# Substitutions in a minibinder against a probable nicotinate-nucleotide adenylyltransferase

The target is a probable nicotinate-nucleotide adenylyltransferase from Eubacteriales.

Target sequence: MKSAIGIMGGTFNPFHNGHLQLALQAHRQFELSKVLVMPSGTPAHKSTKELIAASHRCQMVSGAIADYPYLELSLLEVERKGNTYTSDTLKALHRQNPDLKIYFIIGADSLFDLPKWHEPEYVMQHCILLAANRDVHAKAELAEQKRMLEKNYGAEIAFLKTPDMPYSSTDIRKKLQAGESVDGMLPKTVEKYIREHHLYQ

Starting binder sequence: NDDLEAELRAAAERYNAAYRLYREAKRGGSREDRRAALKLLARAYRRYYRAYLKFRRSGGSLDDLDEFLADFFEEERF

This is the structural model for those sequences.
């Protein structure tokens, strides 16, 4: 019997309660044996000026998931030289275990971005994409995009049910820079870590 | 073929632009603005995919094209 795992890749700048909830819901709803939370090393696009060091991002993830044994920090992408591409991550995981069943967790908006990813056919054909939809008003448009990607790229896509958590890492960074409250947006360990290391000031 | 590569590049650039407009509309636009942007994005994707298939079927080299379109490849992850 092959175990299915989830992968949640991202910069996590910072990791926040929305990310945590997505990982927890993916584990539960798809009966995954575990979810790897995988901070990126070098983003595929070099436009981010506010990207803090990977060591900080990894520490914040580690603290946030500590109470959940089925959530694990993976350093696979931060230890890779060069740009972080999802196709390379899938290749590395399948090199170690060719039969590994992977649910790759994305925000549903990424369905409109996937054709732009590096080696998009490979990505869409070597994992099940688990798309988190937080916008009930875009449901029809997301379903159509799913259908087109499945038709055009051979993708397998499932939607993940998630609580509405209407904030982003960018929103959080802006609030922190302005000295505004981020109450309820971050795991307490992450908020403490940010304060102690004076991040995002 | 240079003509097909140029066509693909133009379609990729329009697709990128449409995606950025959708993200902007979702962030601050009305529901009507967001849906209009999404329709334009869907059209841009279809035009891109058609150009992509023509390029591939003509024998175009994806390895060279991928490198040439490096700024196009942007992975929106968490």
């Amino acid at each position: 019997m092959k175990s299915a795992i989830g992968i949640m890749g991202g910069t996590f700048n910072p990791f926040h309660n929305g990310h945590l909830q997505l990982a927890l819901q993916a584990h539960r709803q798809f009966e995954l044996s575990k979810v790897l939370v995988m901070p990126s090393g070098t983003p595929a696009h070099k436009s981010t000026k506010e990207l803090i060091a990977a060591s900080h991002r990894c520490q914040m993830v580690s603290g946030a998931i500590a109470d959940y044994p089925y959530l694990e920090l993976s350093l696979l992408e931060v230890e890779r030289k060069g740009n972080t591409y999802t196709s390379d991550t899938l290749k590395a995981l399948h090199r170690q275990n060719p039969d590994l069943k992977i649910y790759f967790i994305i925000g549903a908006d990424s369905l409109f971005d996937l054709p732009k990813w590096h080696e998009p056919e490979y990505v869409m054909q070597h994992c099940i994409l688990l798309a988190a939809n937080r916008d009930v008003h875009a449901k029809a448009e997301l379903a159509e995009q799913k259908r087109m990607l499945e038709k055009n790229y051979g993708a397998e896509i499932a939607f993940l049910k998630t609580p509405d958590m209407p904030y982003s890492s960018t929103d959080i960074r802006k609030k922190l820079q302005a000295g505004e409250s981020v109450d309820g947006m971050l795991p307490k360990t992450v908020e403490k870590y940010i304060r102690e290391h004076h991040l995002y000031q | 073929n240079d003509d097909l590569e140029a066509e693909l590049r133009a379609a990729a650039e329009r697709y990128n632009a449409a995606y950025r407009l959708y993200r902007e509309a979702k962030r601050g636009g009305s529901r009507e603005d967001r849906r209009a942007a999404l329709k334009l994005l869907a059209r841009a994707y279809r035009r891109y995919y058609r150009a992509y298939l023509k390029f591939r079927r003509s024998g175009g080299s994806l390895d060279d094209l991928d490198e040439f379109l490096a700024d196009f490849f942007e992975e929106e992850r968490f």

All structures and effects on binding described here are computed predictions, not measurements.

## Step 1: Met35, Phe45 and Met78

Compared with the starting binder, methionine in place of Arg35, phenylalanine in place of Tyr45 and methionine in place of Phe78 are together predicted to reduce affinity sharply. No reliable pose emerges. Originally, Arg35 and Tyr45 in helix 2 bond to target Glu141 and Asn152, respectively, using groups their replacements lack. Phe78, ending the binder's tail, fills a largely hydrophobic pocket that includes target Met8, Phe12, His19, Leu22 and Ile106. The individual effects cannot be separated.

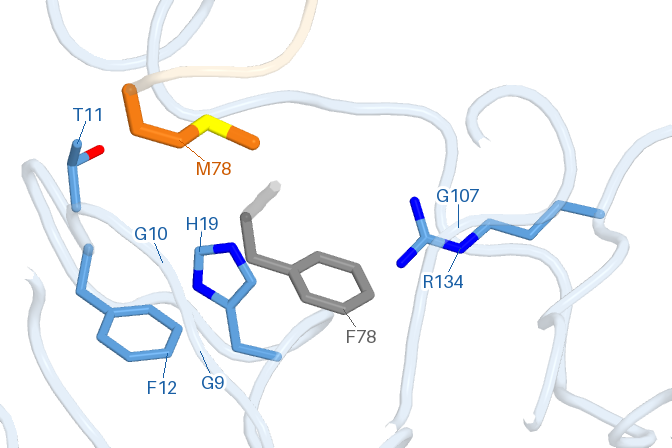
Methionine (orange) in place of Phe78 (gray), with target residues including Gly9, Phe12 and His19 in blue. In every panel, a dashed line is a polar contact in that particular model; some don't hold up in repeat predictions, and the text doesn't count them.

## Step 2: Phe19 and His76

With phenylalanine in place of Tyr19 and histidine in place of Glu76, predicted binding deteriorates greatly, and the binder's placement is uncertain. In the current lead, still the starting design, Tyr19 in helix 1 rests against target Phe112 and Asp113, while the tail's Glu76 hydrogen-bonds through its backbone to target Ser110 and Asp113. These contacts do not explain the loss.

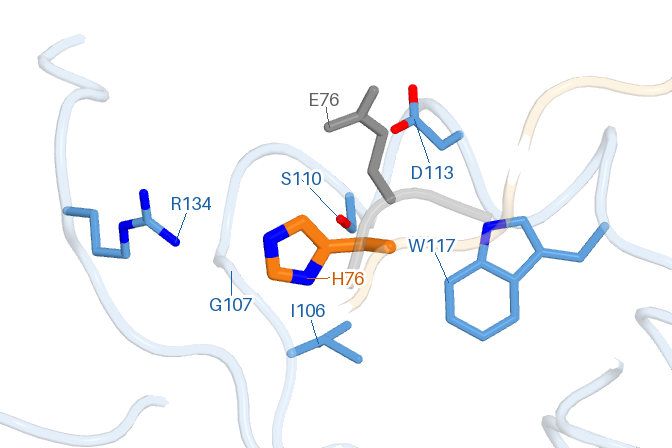
Histidine in place of Glu76, with target Ser110, Asp113 and Trp117.

## Step 3: Asp31, Asp46 and Arg76

The variant with aspartate in place of both Arg31 and Arg46, and arginine in place of Glu76, loses much of its modelled affinity and has no dependable pose. The helix 2 arginines had contacted target His137 and Met148, respectively. Short, acidic aspartates may be poor replacements near target Glu141 and Glu144, although three simultaneous charge reversals obscure the cause.

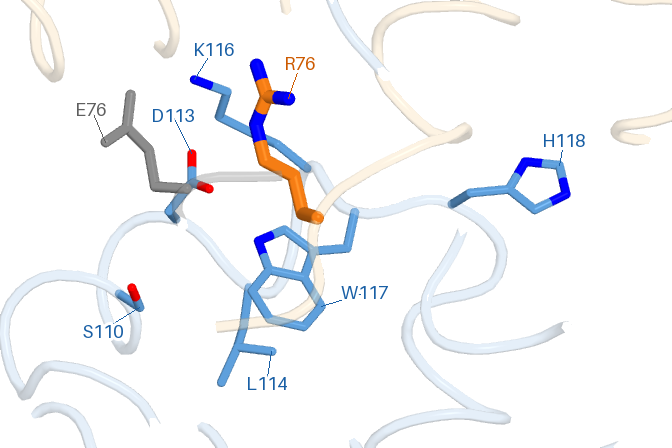
Arginine in place of Glu76, with target Ser110, Asp113 and Lys116.

## Step 4: Met77

A single substitution, methionine in place of Arg77, greatly reduces predicted affinity and leaves the pose unresolved. This tail arginine lies against target Gly9, Phe104 and Trp117, forms a salt bridge with target Glu77 and hydrogen-bonds to target Thr86. Methionine offers a long chain but no charge or side-chain hydrogen-bond donor, which suggests that packing alone is insufficient here.

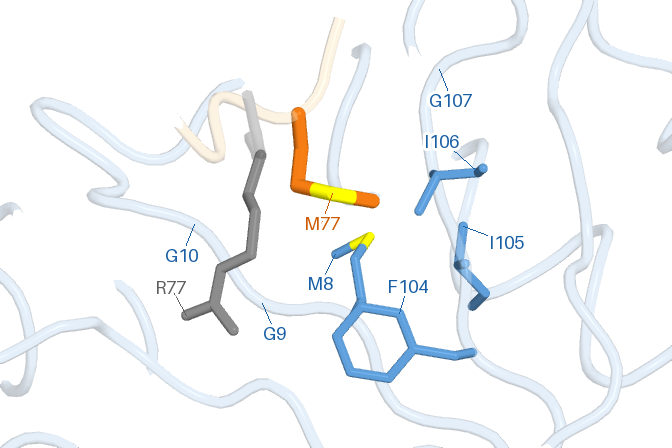
Methionine in place of Arg77, with target Gly9, Phe104 and Ile106.

## Step 5: Gln62

Glutamine in place of Leu62, compared with the current lead, is predicted to enhance affinity. Neither residue makes a persistent target contact from this helix 3 position. Elsewhere, binder Tyr22 gains packing on target Phe112, while the salt bridges from binder Arg35 and Arg56 to target Glu141 and Glu121 disappear. The contacts offer no clear explanation, so the effect may be indirect. Gln62 is carried forward.

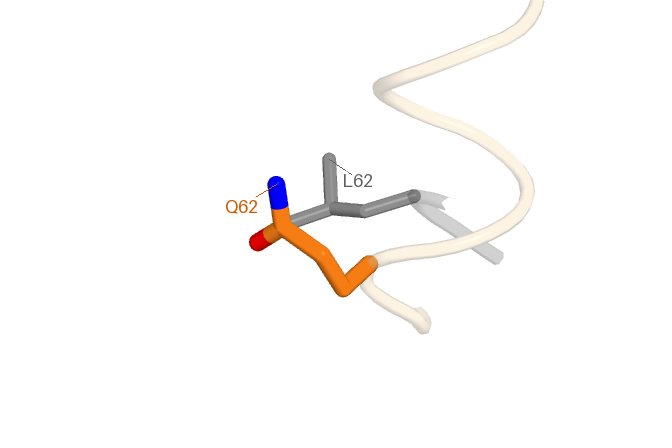
Glutamine in place of Leu62, with no target residue near enough to show.

## Step 6: His22, Glu23 and Gln49

For histidine in place of Tyr22, glutamate in place of Arg23 and glutamine in place of Tyr49, the computed result is much poorer binding, without a credible pose. Tyr22 had packed on target Phe112, and Tyr49 had rested on target Asn152 and hydrogen-bonded to its backbone. Arg23 only grazed target Asp113. Reduced aromatic surface and a new negative charge near that aspartate could each contribute. Gln62 remains the only retained substitution.

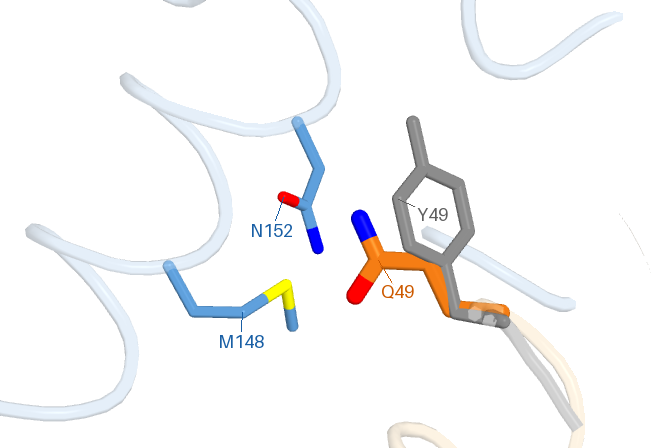
Glutamine in place of Tyr49, with target Met148 and Asn152.

## Step 7: Glu15, Asn72 and Tyr78

The variant with glutamate in place of Tyr15, asparagine in place of Phe72 and tyrosine in place of Phe78 suffers a large drop in predicted affinity. It adopts a different pose. Position 15 in helix 1 trades packing on target Lys116 for a salt bridge with target Arg28, and position 72 in helix 3 brushes Arg28 instead of target His45. Tyr78 has no lasting contact. The pocket may accommodate its hydroxyl poorly, but that change is not isolated.

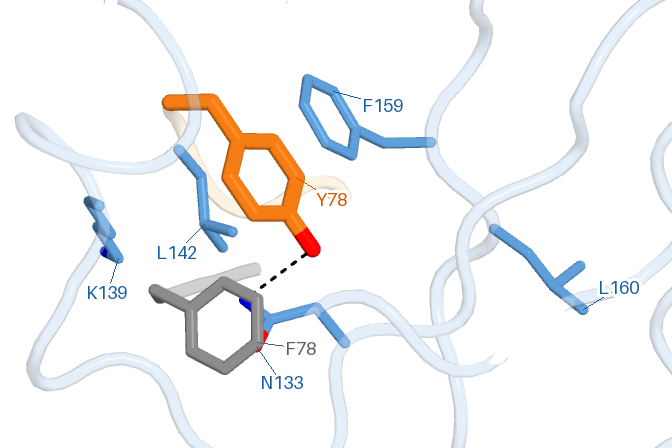
Tyrosine in place of Phe78, with target Asn133, Leu142 and Phe159.

## Step 8: Arg26 and Ile78

Introducing arginine in place of Lys26 and isoleucine in place of Phe78 strongly reduces modelled affinity. In helix 1, Arg26 keeps the lysine's salt bridge to target Asp109 but not that to Asp113. Ile78 stays in the pocket but loses target Met8, Ile105 and Gly107, along with the backbone hydrogen bond to Gly9. A smaller, branched side chain probably fills the site less well, even though binder Arg77 gains a backbone bond to Gly107.

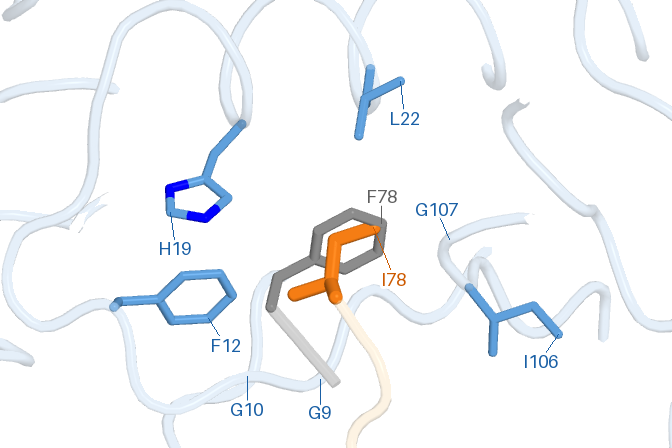
Isoleucine in place of Phe78, with target Phe12, His19, Leu22 and Ile106.

## Step 9: Phe38 and Arg73

Relative to the current lead, phenylalanine in place of Leu38 and arginine in place of Phe73 are predicted to weaken binding substantially. In helix 2, Phe38 keeps the leucine's contacts with target Phe112 and Glu141 and adds Asp109 and Leu142. In the tail, Arg73 hardly reaches target Lys116, on which Phe73 had packed. Binder Tyr22 and Tyr45 lose packing on target Phe112 and Tyr153, respectively, so the larger ring may displace its neighbours.

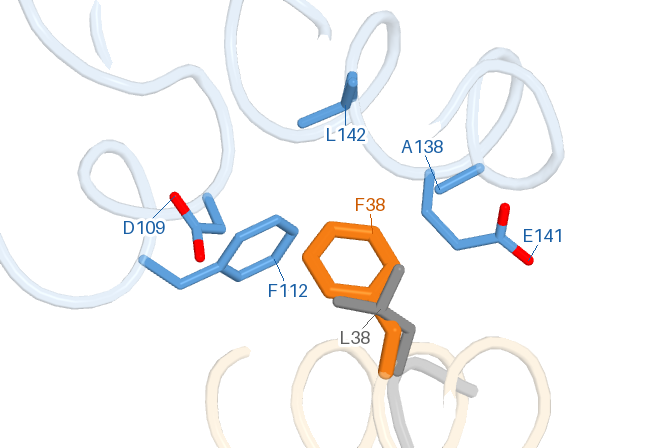
Phenylalanine in place of Leu38, with target Asp109, Phe112, Glu141 and Leu142.

## Step 10: Tyr41 and Met72

With tyrosine in place of Leu41 and methionine in place of Phe72, computed binding deteriorates severely. Leu41 in helix 2 only skimmed target Phe112, whereas Tyr41 packs on it and hydrogen-bonds to its backbone and to target Asp113. Position 72 remains a marginal contact, moving from target His45 to Lys116. Losses elsewhere, including binder Tyr45 against target Tyr153 and binder Glu76 against target Ser110, may outweigh the new bonds. The pair is not retained.

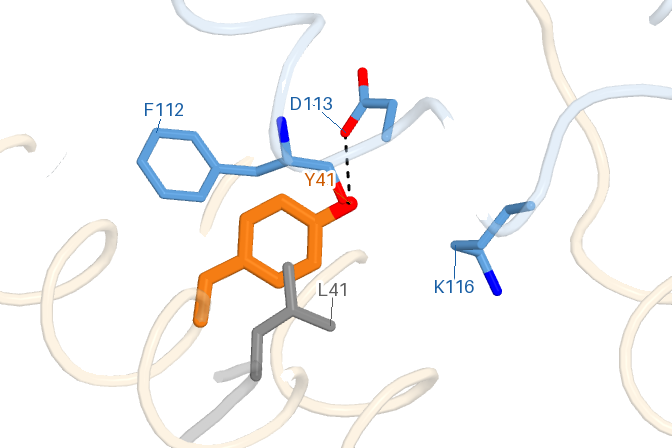
Tyrosine in place of Leu41, with target Phe112, Asp113 and Lys116.

## Step 11: Leu23 and Lys76

The variant with leucine in place of Arg23 and lysine in place of Glu76 is expected to lose considerable affinity, and it cannot be placed with confidence. In the current lead, Arg23 is at the edge of contact with target Asp113, and Glu76 brings a like charge close to that residue. Lysine should relieve the repulsion, so the contacts leave this outcome unexplained.

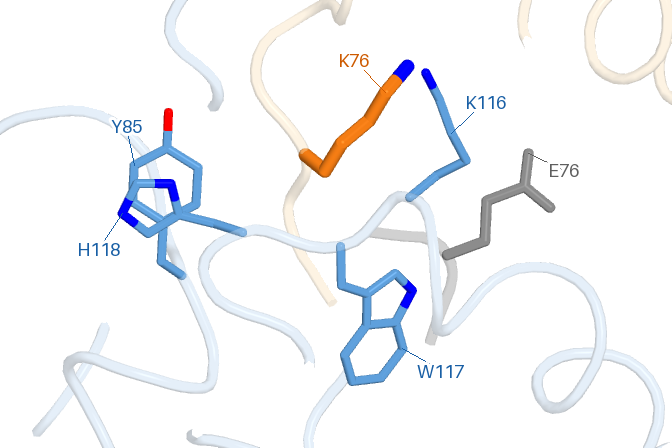
Lysine in place of Glu76, with target Tyr85, Lys116 and Trp117.

## Step 12: Met42, His45 and Arg76

Together, methionine in place of Ala42, histidine in place of Tyr45 and arginine in place of Glu76 enhance predicted affinity. Ala42 in helix 2 had no stable contact, but the longer, flexible methionine reaches target Phe112, Glu141, Glu144 and Gln145. Binder His45 preserves the tyrosine's packing on target Pro115, Met148 and Tyr153 and its hydrogen bond to Tyr153. Arg76 only brushes target Trp117, giving up the backbone bond to Ser110 but removing the negative charge beside Asp113. Binder Arg35 also regains its salt bridge.

Added packing and reduced repulsion plausibly contribute, though neither is tested alone. All three substitutions join the current lead.

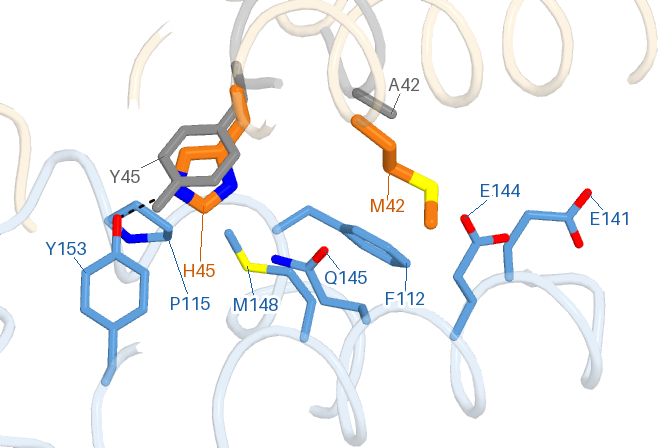
Histidine in place of Tyr45 and methionine in place of Ala42, with target Phe112, Pro115, Glu141, Met148 and Tyr153.

## Step 13: Tyr41 and Arg73

Compared with the current lead, tyrosine in place of Leu41 and arginine in place of Phe73 are predicted to increase affinity. Tyr41 again turns a glancing contact into packing on target Phe112 and hydrogen bonds to its backbone and Asp113. Phe73 had only grazed target Lys116 and Trp117, whereas Arg73 packs on Pro120 and hydrogen-bonds to the backbone of Pro115 and Trp117, whose carbonyls suit a donor such as arginine. Both substitutions are kept. Each appears in an earlier unfavorable pair, so their value seems to depend on context.

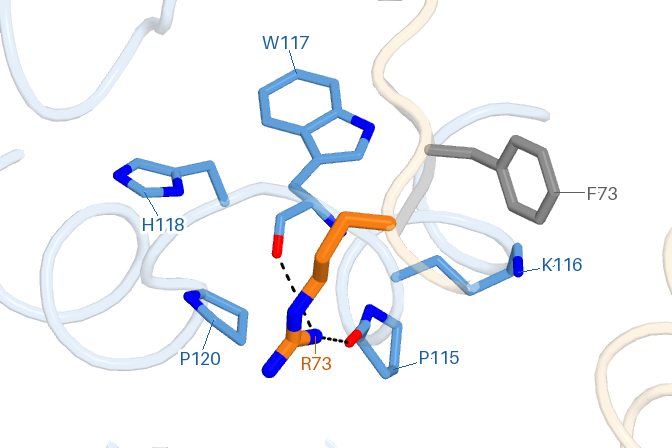
Arginine in place of Phe73, with target Pro115, Trp117 and Pro120.

## Step 14: Arg52 and Tyr72

For arginine in place of Tyr52 and tyrosine in place of Phe72, modelled binding worsens greatly. Arg52 in helix 2 converts a faint contact with target Glu121 into a salt bridge. Tyr72 hydrogen-bonds to target Asp113 but lacks the backbone bond from Phe72 to target Lys116. The pose shifts, and binder Tyr41 and Arg73 lose their bonds to target Asp113 and Trp117. The new polar contacts appear to come at the expense of established ones.

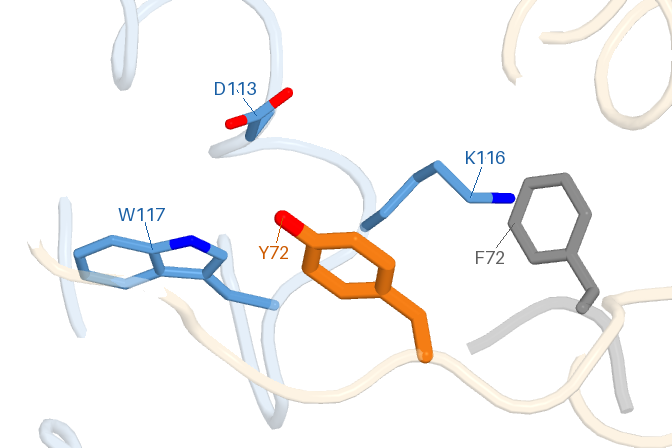
Tyrosine in place of Phe72, with target Asp113, Lys116 and Trp117.

## Step 15: Ser78

The variant with serine in place of Phe78 loses a great deal of predicted affinity. Small, polar serine gives up the ring's pocket packing and only skims target Thr11, Phe12 and His19. The pose shifts, and binder Arg76 takes over the salt bridge from Arg77 to target Glu77. This isolated change supports Phe78 as an anchor, consistent with the losses accompanying methionine, tyrosine and isoleucine.

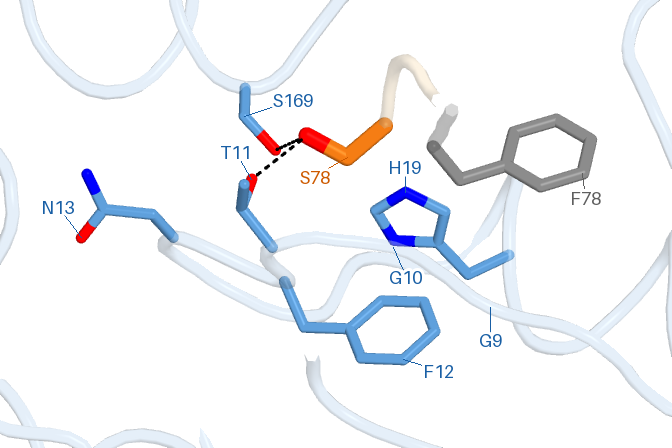
Serine in place of Phe78, with target Thr11, Phe12 and His19.

## Step 16: Phe38

On its own, phenylalanine in place of Leu38 reduces computed affinity, though less drastically than the combination in step 9. The ring retains target Phe112 and Glu141 and adds Glu144. However, binder Arg31 loses packing on target His137, and binder Arg35 loses its salt bridge to Glu141. Extra bulk here again seems to disturb neighbouring contacts, and Leu38 stays.

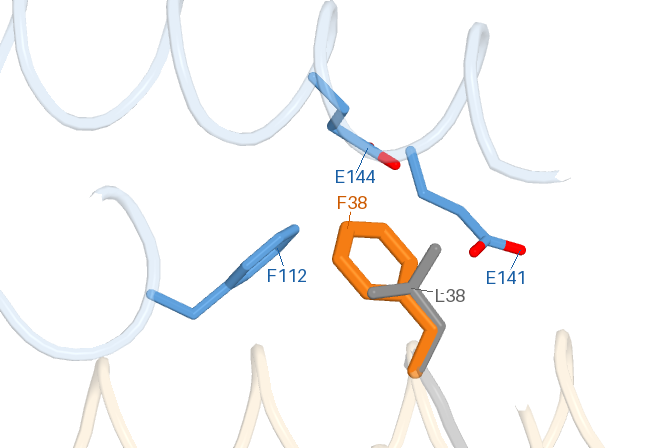
Phenylalanine in place of Leu38, with target Phe112, Glu141 and Glu144.

## Step 17: Arg26 and His49

Against the current lead, arginine in place of Lys26 and histidine in place of Tyr49 are predicted to lower affinity sharply. Arg26 keeps the salt bridge to target Asp109 but loses the packing on it. His49 still lies against target Asn152 and Tyr153 but lacks the hydrogen bond to the Asn152 backbone, perhaps because it is shorter. Binder Phe72 also loses its backbone bond to target Lys116. Neither substitution can be singled out, and neither is kept.

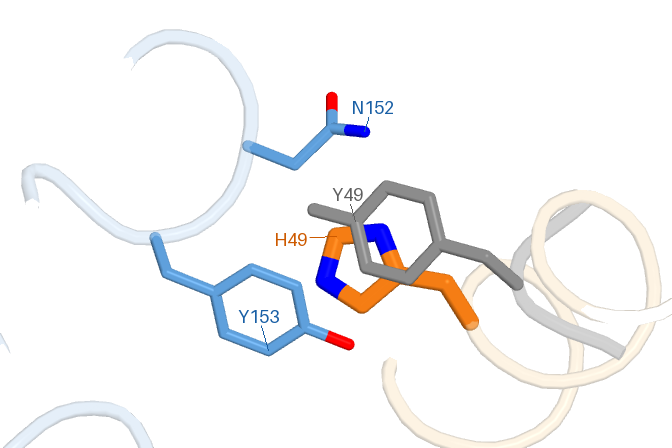
Histidine in place of Tyr49, with target Asn152 and Tyr153.

## Final design

The best design is that of step 13, carrying Tyr41, Met42, His45, Gln62, Arg73 and Arg76. It is predicted to bind far better than the starting binder, with a confidently modelled interface.

Final binder sequence: NDDLEAELRAAAERYNAAYRLYREAKRGGSREDRRAALKLYMRAHRRYYRAYLKFRRSGGSQDDLDEFLADFREERRF

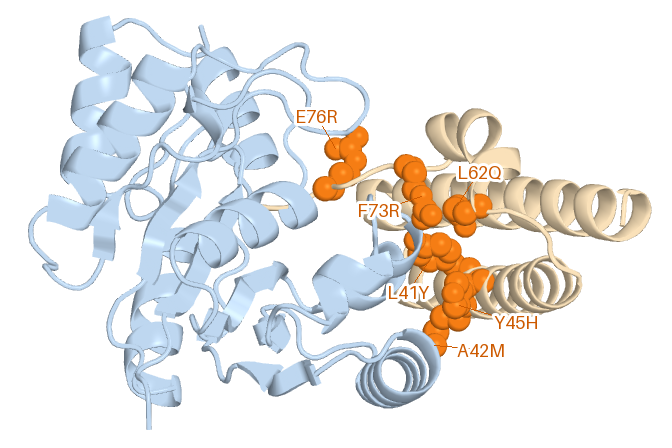
The final complex, with the target in pale blue, the binder in pale orange and the substituted side chains as orange spheres.

## What the predictions favor against this target

The clearest requirements lie in the binder's tail. The predictions favor phenylalanine at 78, filling the pocket around target Met8, Leu22 and Ile106, and arginine at 77, pairing with target Glu77 and Thr86. Nearby, they favor Phe72 against target Lys116, Arg73 donating hydrogen bonds to the target backbone, and Arg76 over an acid, although these preferences come from combined substitutions.

On the binder's helices, the favored arrangement surrounds target Phe112 with leucine at 38, a hydrogen-bonding tyrosine at 41 and a flexible methionine at 42. Histidine at 45 and tyrosine at 49 cover the patch around target Met148, Asn152 and Tyr153. Lys26, Arg35 and Arg46 complement target Asp109, Glu141 and Glu144. Away from the interface, glutamine is preferred to leucine at 62, for reasons that remain unclear.

The predictions argue against a small polar residue at 78, loss of the charge at 77 and a bulky ring at 38. They also caution against judging a substitution by its own new contacts, since these can coincide with the loss of established ones elsewhere.